The target was an HNH endonuclease from Paenibacillus, or a domain of it: MPFPKKKKEIAPWRQNILSHHKGRPSRADRAEFPASVVKELIKEAGGRCQCGCGRPDTETHHVMPRTRDGRGVKTNGMRVNGVCNQWFHANEDELQHWINIYTERHGPYFYYDDQDWEEYRRRENAELQLAETQRLKEERLEPVMTLLSSAAGRQLRAKEKRLIESLPDKQMNVLADLITDVVNGLNQAAGYYPRHGYGHYFED

The starting design was a 72-residue minibinder: MSSSSSSDMFILLIEMIRAAENGASEETFFPLFIELLEAARKNRGSEGARRYIRAAARIFLKYIRKRSNRER

The predicted pose of the binder on its target:
């Protein structure tokens, strides 16, 4: 049986322990609504189908379908009559209508469980780390890029920049440091002090 | 390399050109560029030093493009 995912029942470190002991939950396990969630949804529905038809609520519908990774989380649960449930499964326009309503009500990730959120945060952090690594690399290689652009008399092409960035870091760091030193020395000998890095390599 | 004079920068530039034409390894090419830059640093008041650095930078750009094409 799937573990309850509600915050009141399991501390975070216990969730990890239980998850490891039982192995990874299946797609079907993650789609199942815990009994506590169903009880809350029944209370909120007040005995009536939440589509507004006035029929009694008899079952819990996944607003985002199980086949589209709709999880058994409260914000993905809708108490409906069985007739309405069959209608939603038979009519994509009606299914999409309720997905849009729940997206507006709860946000675009209304059907995410804790594992989905953990994976989302992991990917977001990885993207931020890659962006910072790229920024630092661009800053380090700026002396090389500026010298080559100035010597060519043009901006470097995107392919040329990628090729230079792909070269061994040790050698490129040595070149960047040496170019900086040489250019600063040539500018000082001429009595010139650049304000914007290396944009004045060949202005004489 | 026995000298860091202006003639040494010229010789190093010729060696860079040959290395680029022959598709030399990075282990062969990069030291030549580093030596030319070192020689230019020692001759920093020389008008020729700026011209040699410019020429060497153009050869370096040709080198990386040529190596990319061969590794396709």
């Amino acid at each position: 049986m799937p573990f309850p995912k509600k915050k009141k029942e399991i501390a975070p470190w216990r969730q990890n322990i239980l998850s490891h002991h039982k192995g990874r939950p299946s797609r079907a396990d993650r789609a199942e609504f815990p009994a506590s969630v169903v009880k809350e949804l029944i209370k909120e529905a007040g005995g009536r189908c939440q589509c507004g038809c006035g029929r009694p609520d008899t079952e819990t519908h996944h607003v985002m379908p199980r086949t589209r990774d709709g999880r058994g989380v409260k914000t993905n649960g809708m108490r409906v009559n069985g007739v309405c449930n069959q209608w939603f499964h038979a009519n994509e326009d009606e299914l999409q209508h309720w997905i849009n309503i729940y997206t507006e009500r709860h946000g675009p990730y209304f059907y995410y469980d804790d594992q989905d959120w953990e994976e989302y945060r992991r990917r977001e952090n990885a993207e931020l780390q890659l962006a910072e690594t790229q920024r630092l690399k661009e800053e380090r290689l700026e002396p090389v890029m500026t010298l080559l652009s100035s010597a060519a008399g043009r901006q470097l092409r995107a392919k040329e920049k990628r090729l230079i960035e792909s070269l061994p870091d040790k050698q490129m760091n040595v070149l960047a440091d040496l170019i900086t030193d040489v250019v600063n020395g040539l500018n000082q000998a001429a009595g010139y002090y650049p304000r914007h890095g290396y944009g004045h390599y060949f202005e004489d | 390399m026995s000298s860091s004079s202006s003639s040494d920068m010229f010789i190093l530039l010729i060696e860079m050109i040959r290395a680029a034409e022959n598709g030399a390894s990075e282990e062969t090419f990069f030291p030549l560029f580093i030596e030319l830059l070192e020689a230019a640093r020692k001759n920093r008041g020389s008008e020729g030093a700026r011209r040699y650095i410019r020429a060497a930078a153009r050869i370096f750009l040709k080198y990386i493009r040529k190596r990319s094409n061969r590794e396709r």

The site was a largely helical stretch near the target's C-terminus, rich in leucine, valine and alanine; every residue numbered above 100 here belongs to the target. From the binder's second helix, Phe30, Phe33, Ile34 and Leu37 covered a surface that included Leu167, Leu175 and Leu178, while Arg41 formed a salt bridge with Asp181. From its third helix, Ile53, Ala57, Phe60 and Leu61 lay along Leu147, Leu148 and Leu156, and Arg65 paired with Glu160.

All structures and effects on binding were computed, not measured. Each variant was made from, and compared with, the parent sequence, meaning the best design up to that point.

The first mutation was F30R, and predicted binding worsened sharply. In the second helix, Phe30 had rested against the target's Leu167, Gln171 and Met172. With arginine there, the binder could not be placed reliably, so its new contacts were unknown. A charged group was probably a poor match for this mostly nonpolar patch, and Phe30 was kept.

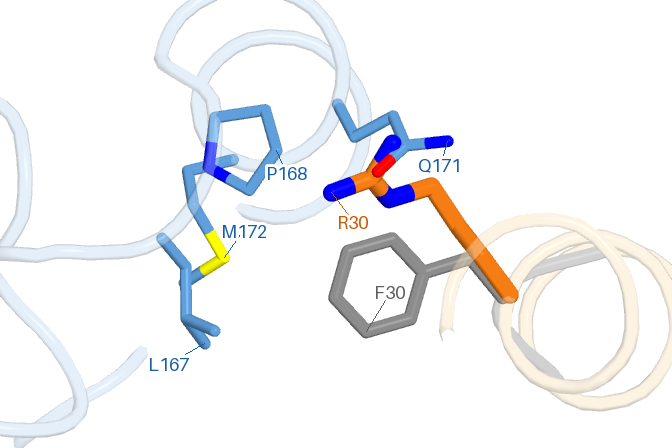
F30R is overlaid on the parent's pose, with the old side chain gray, the new one orange, and target residues Leu167, Pro168, Gln171 and Met172 blue. Here and below, any dashes link polar atoms that lie close in one sampled model; the text follows the consensus of the predictions, so the two can differ.

For F33D, the prediction was strongly unfavorable. Phe33, one helical turn along, had contacted the target's Leu175, and the variant had no dependable binding geometry. Aspartate is short and costly to remove from water, which likely made it a poor substitute for a ring lying against leucine.

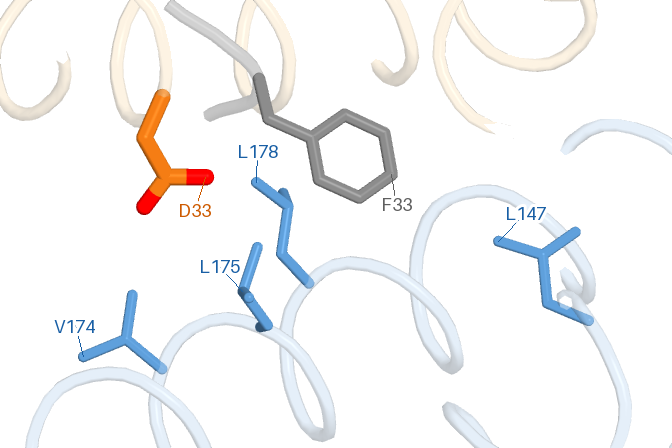
F33D is overlaid on the parent's pose near target Leu147, Val174, Leu175 and Leu178.

The I64T mutation reduced predicted affinity for the target. Ile64, in the third helix, had sat against Ile164, whereas threonine only grazed Leu163. The binder's Phe30 also lost Met172, and Ile34 lost Val174. The smaller, more polar side chain seemed to loosen this end of the interface, and isoleucine stayed.

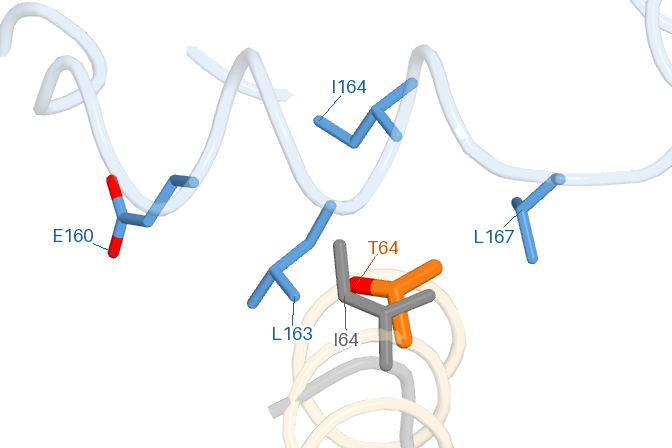
I64T is shown with target Glu160, Leu163, Ile164 and Leu167.

A57Y was expected to weaken the complex severely. Ala57, in the middle of the third helix, had fitted against the target's Leu147; the tyrosine variant gave no trustworthy arrangement of the two proteins. Where an alanine already reaches the target there is often little spare room, so the ring may have crowded the helices apart.

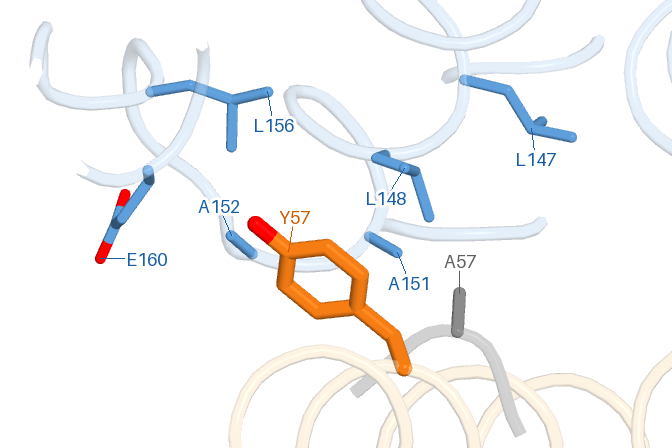
A57Y is shown among target Leu147, Leu148, Ala151, Ala152, Leu156 and Glu160.

The prediction for L61F placed it below the parent sequence. Leu61, a turn further on, had contacted Leu156 and Glu160. Phenylalanine kept Leu156 and reached Ala152 and Arg154 in place of Glu160. Although contacts appeared elsewhere, the third helix lost those from Ile53 to Leu147 and from Arg54 to Ala151, along with Arg58's hydrogen bond to the Ala151 backbone. This suggested that the larger ring had shifted the helix.

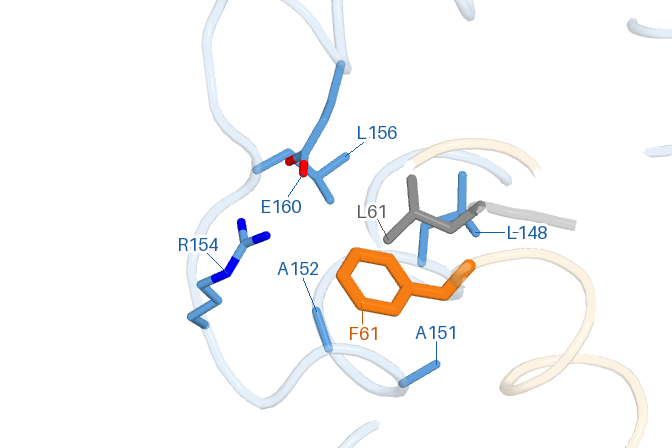
L61F is shown with target Ala151, Ala152, Arg154, Leu156 and Glu160.

E47S essentially left modelled binding as it was. Neither glutamate nor serine at this binder loop position made lasting contact with the target, which probably explained why the charge mattered little. Arg41 gained a contact with Leu178 without evident benefit, and the starting design remained the parent sequence.

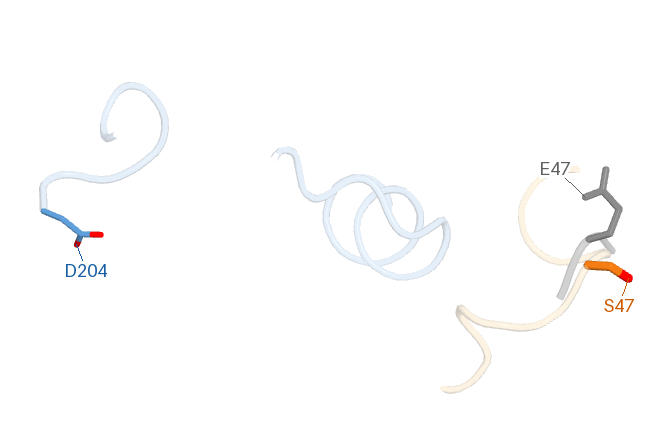
E47S is shown with target Asp204.

Next came L61Q, for which predicted binding fell steeply. Leucine's contacts with Leu156 and Glu160 gave way to a complex too uncertain to interpret. Glutamine is close to leucine in size but ends in a polar amide, so the position appeared to need nonpolar character as well as a suitable shape.

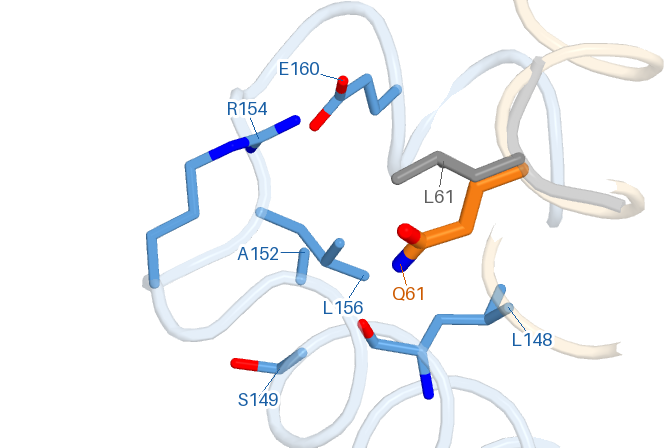
L61Q is overlaid on the parent's pose near target Leu148, Ala152, Arg154, Leu156 and Glu160.

For R44V, the computed effect was favorable. Arg44, in the loop between the second and third helices, had only skimmed the target's Gly185, Leu186 and Ala189. Valine settled against Gly185, while Arg41 added packing against Asp181 and Ile53 against Val182. Glycine leaves an open spot on a helix surface, which a compact nonpolar group may cover better than a long, charged one. R44V was carried into the parent sequence.

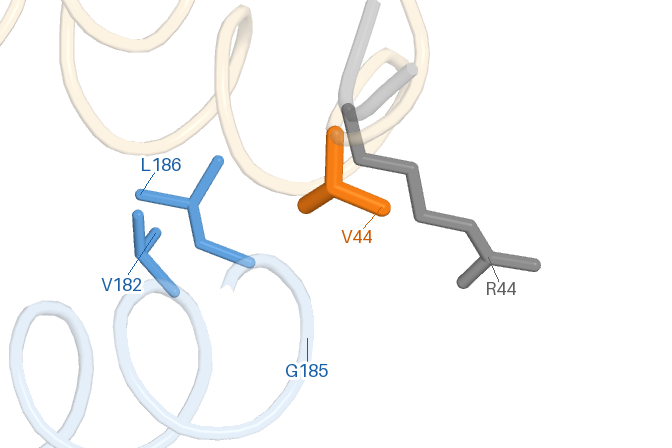
R44V is shown with target Val182, Gly185 and Leu186.

The G45R mutation was roughly neutral for predicted affinity. Gly45, next along the loop, had no stable partner on the target, and arginine merely brushed Ala189. The added side chain presumably stayed mostly in solvent, and it was not adopted.

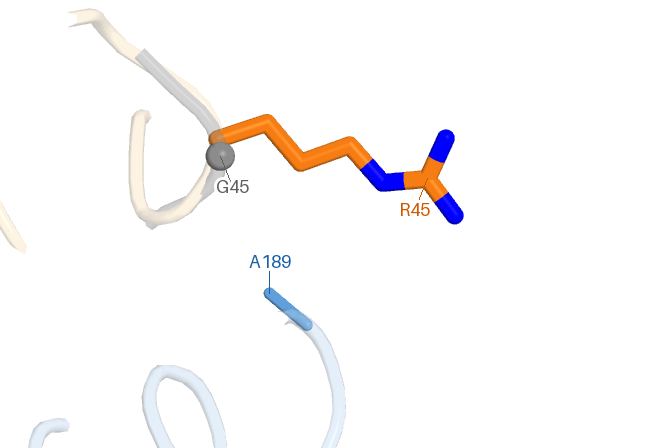
G45R is shown beside target Ala189.

R72Q was expected to leave the complex about as stable as before. The binder's terminal arginine had made no persistent contact, and glutamine came only lightly against Lys159. Chain ends are often mobile, which could explain the indifference. Arg72 stayed.

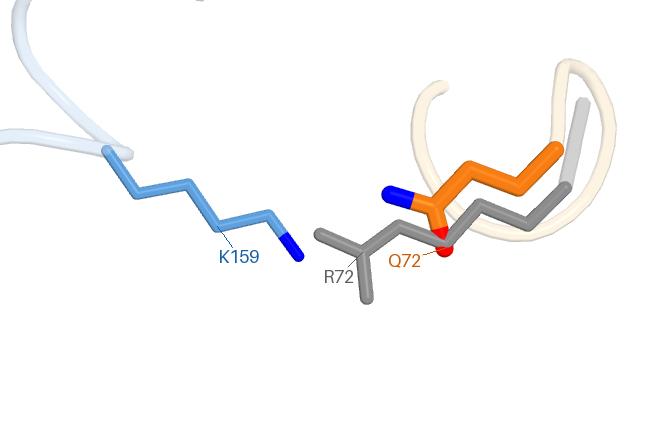
R72Q is shown beside target Lys159.

In predicted binding, L61Y came far below the parent sequence. Tyrosine retained leucine's contact with Leu156, added Ala152, and formed hydrogen bonds to Arg154 and Glu160. Despite further gains elsewhere, Arg41 lost its packing against Asp181 and Val182, and Arg50 lost a hydrogen bond to the backbone of Tyr201. As with phenylalanine, fitting a ring here seemed to disturb other parts of the interface, at a cost the new hydrogen bonds did not repay.

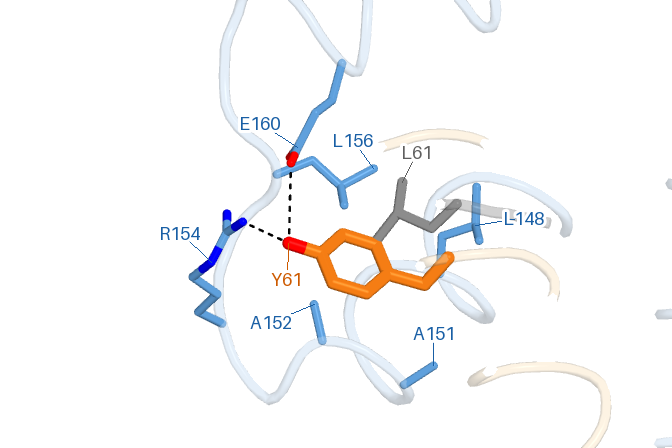
L61Y is shown with target Leu148, Ala152, Arg154, Leu156 and Glu160.

S68Y made little difference to computed binding. Ser68, late in the third helix, had touched Leu163, and tyrosine reached Lys159 as well. This position probably lay at the rim, with room for a ring but little to gain from one. Serine was retained.

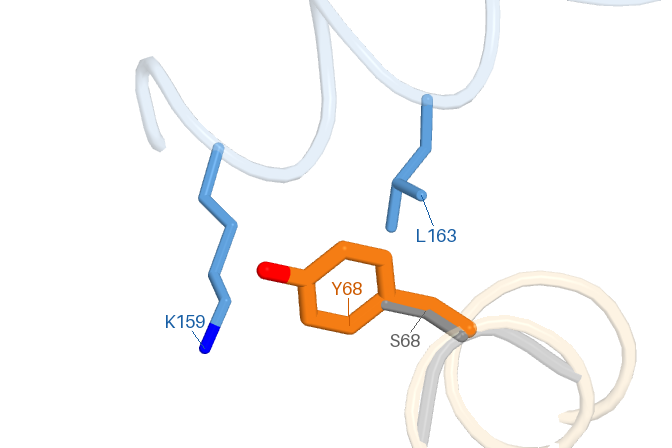
S68Y is shown with target Lys159 and Leu163.

Next came I53V, for which predicted binding improved. Early in the third helix, Ile53 had contacted Leu147, Val182 and Phe202; valine kept these and added Leu186. Leu37 gained Val182 and Arg65 added packing against Glu160, although Arg41 lost Val182 and Arg50 lost its hydrogen bond to Tyr201. Removing one carbon while staying branched and nonpolar may have let the helix sit more snugly. I53V joined R44V in the parent sequence.

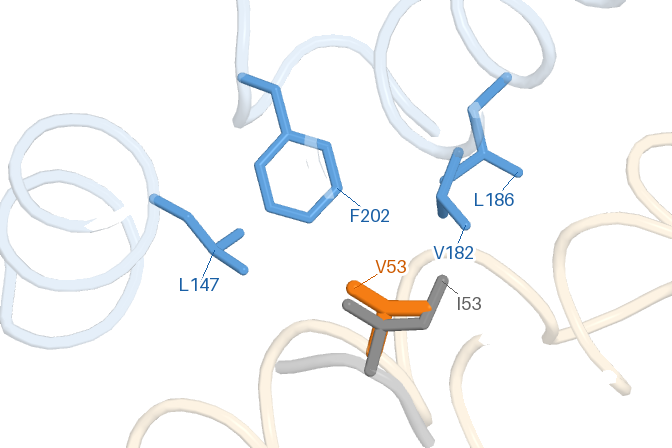
I53V is shown among target Leu147, Val182, Leu186 and Phe202.

For S68D, no appreciable effect was predicted. Aspartate preserved serine's contact with Leu163 and formed a salt bridge with Lys159. Exposed charge pairs compete with water and often contribute little, as may have happened here. The mutation was not kept.

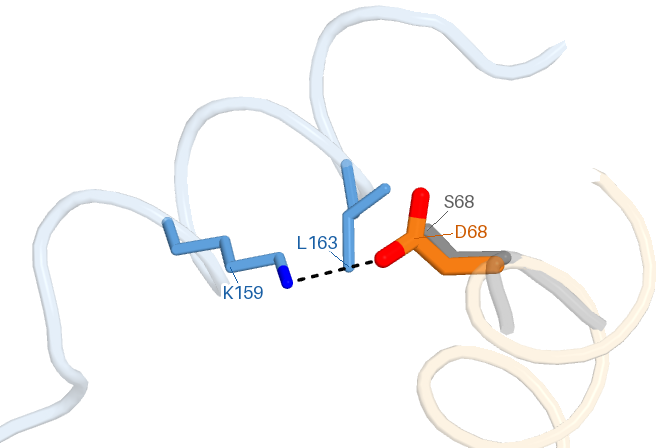
S68D is shown with target Lys159 and Leu163.

The F33Y mutation was about neutral for modelled affinity. Tyrosine lay against Leu175 as phenylalanine had, while Phe60 gained Leu167 and Ile34 lost Leu175. Set beside F33D, this suggested that the ring supplied the useful contact and that an added hydroxyl was tolerated. The parent sequence was unchanged.

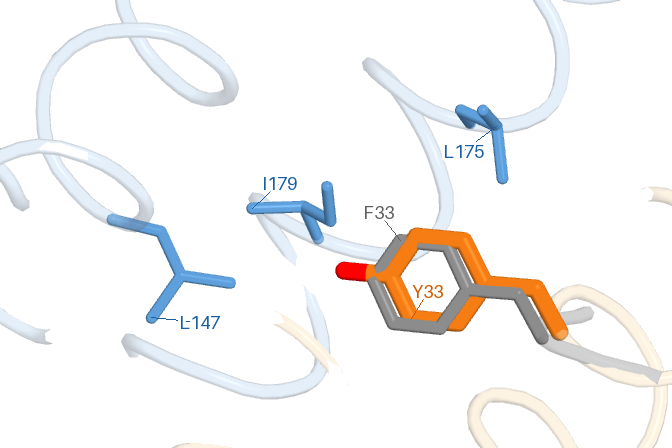
F33Y is shown with target Leu147, Leu175 and Ile179.

The best design carried R44V and I53V, had a confidently modelled interface, and was predicted to bind far better than the starting design: MSSSSSSDMFILLIEMIRAAENGASEETFFPLFIELLEAARKNVGSEGARRYVRAAARIFLKYIRKRSNRER

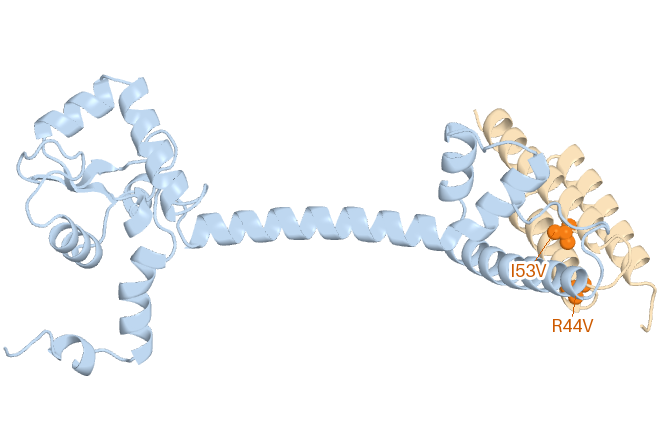
The whole final complex is shown with the target pale blue, the binder pale orange, and the R44V and I53V side chains as orange spheres.

Overall, the predictions favored two binder helices presenting closely fitted nonpolar side chains to the target's leucine-rich surface. They preferred phenylalanine at binder position 30, an aromatic ring at 33, a small alanine at 57, leucine at 61 and isoleucine at 64, with compact valines at 44 and 53 facing the region around the target's Val182, Gly185 and Leu186. The binder's Ile34, Leu37 and Phe60, the salt bridges from Arg41 and Arg65, and the hydrogen bonds from Arg50 and Arg58 to the target's backbone also formed part of the final interface, although no mutation tested them.

The predictions disfavored charged or small polar residues in place of the nonpolar contacts, glutamine at 61, and aromatic bulk at 57 or 61. The mutations tried at peripheral positions 45, 47, 68 and 72 changed little, even when one added a salt bridge. Predicted gains came instead from smaller nonpolar side chains that appeared to fit the surface more closely.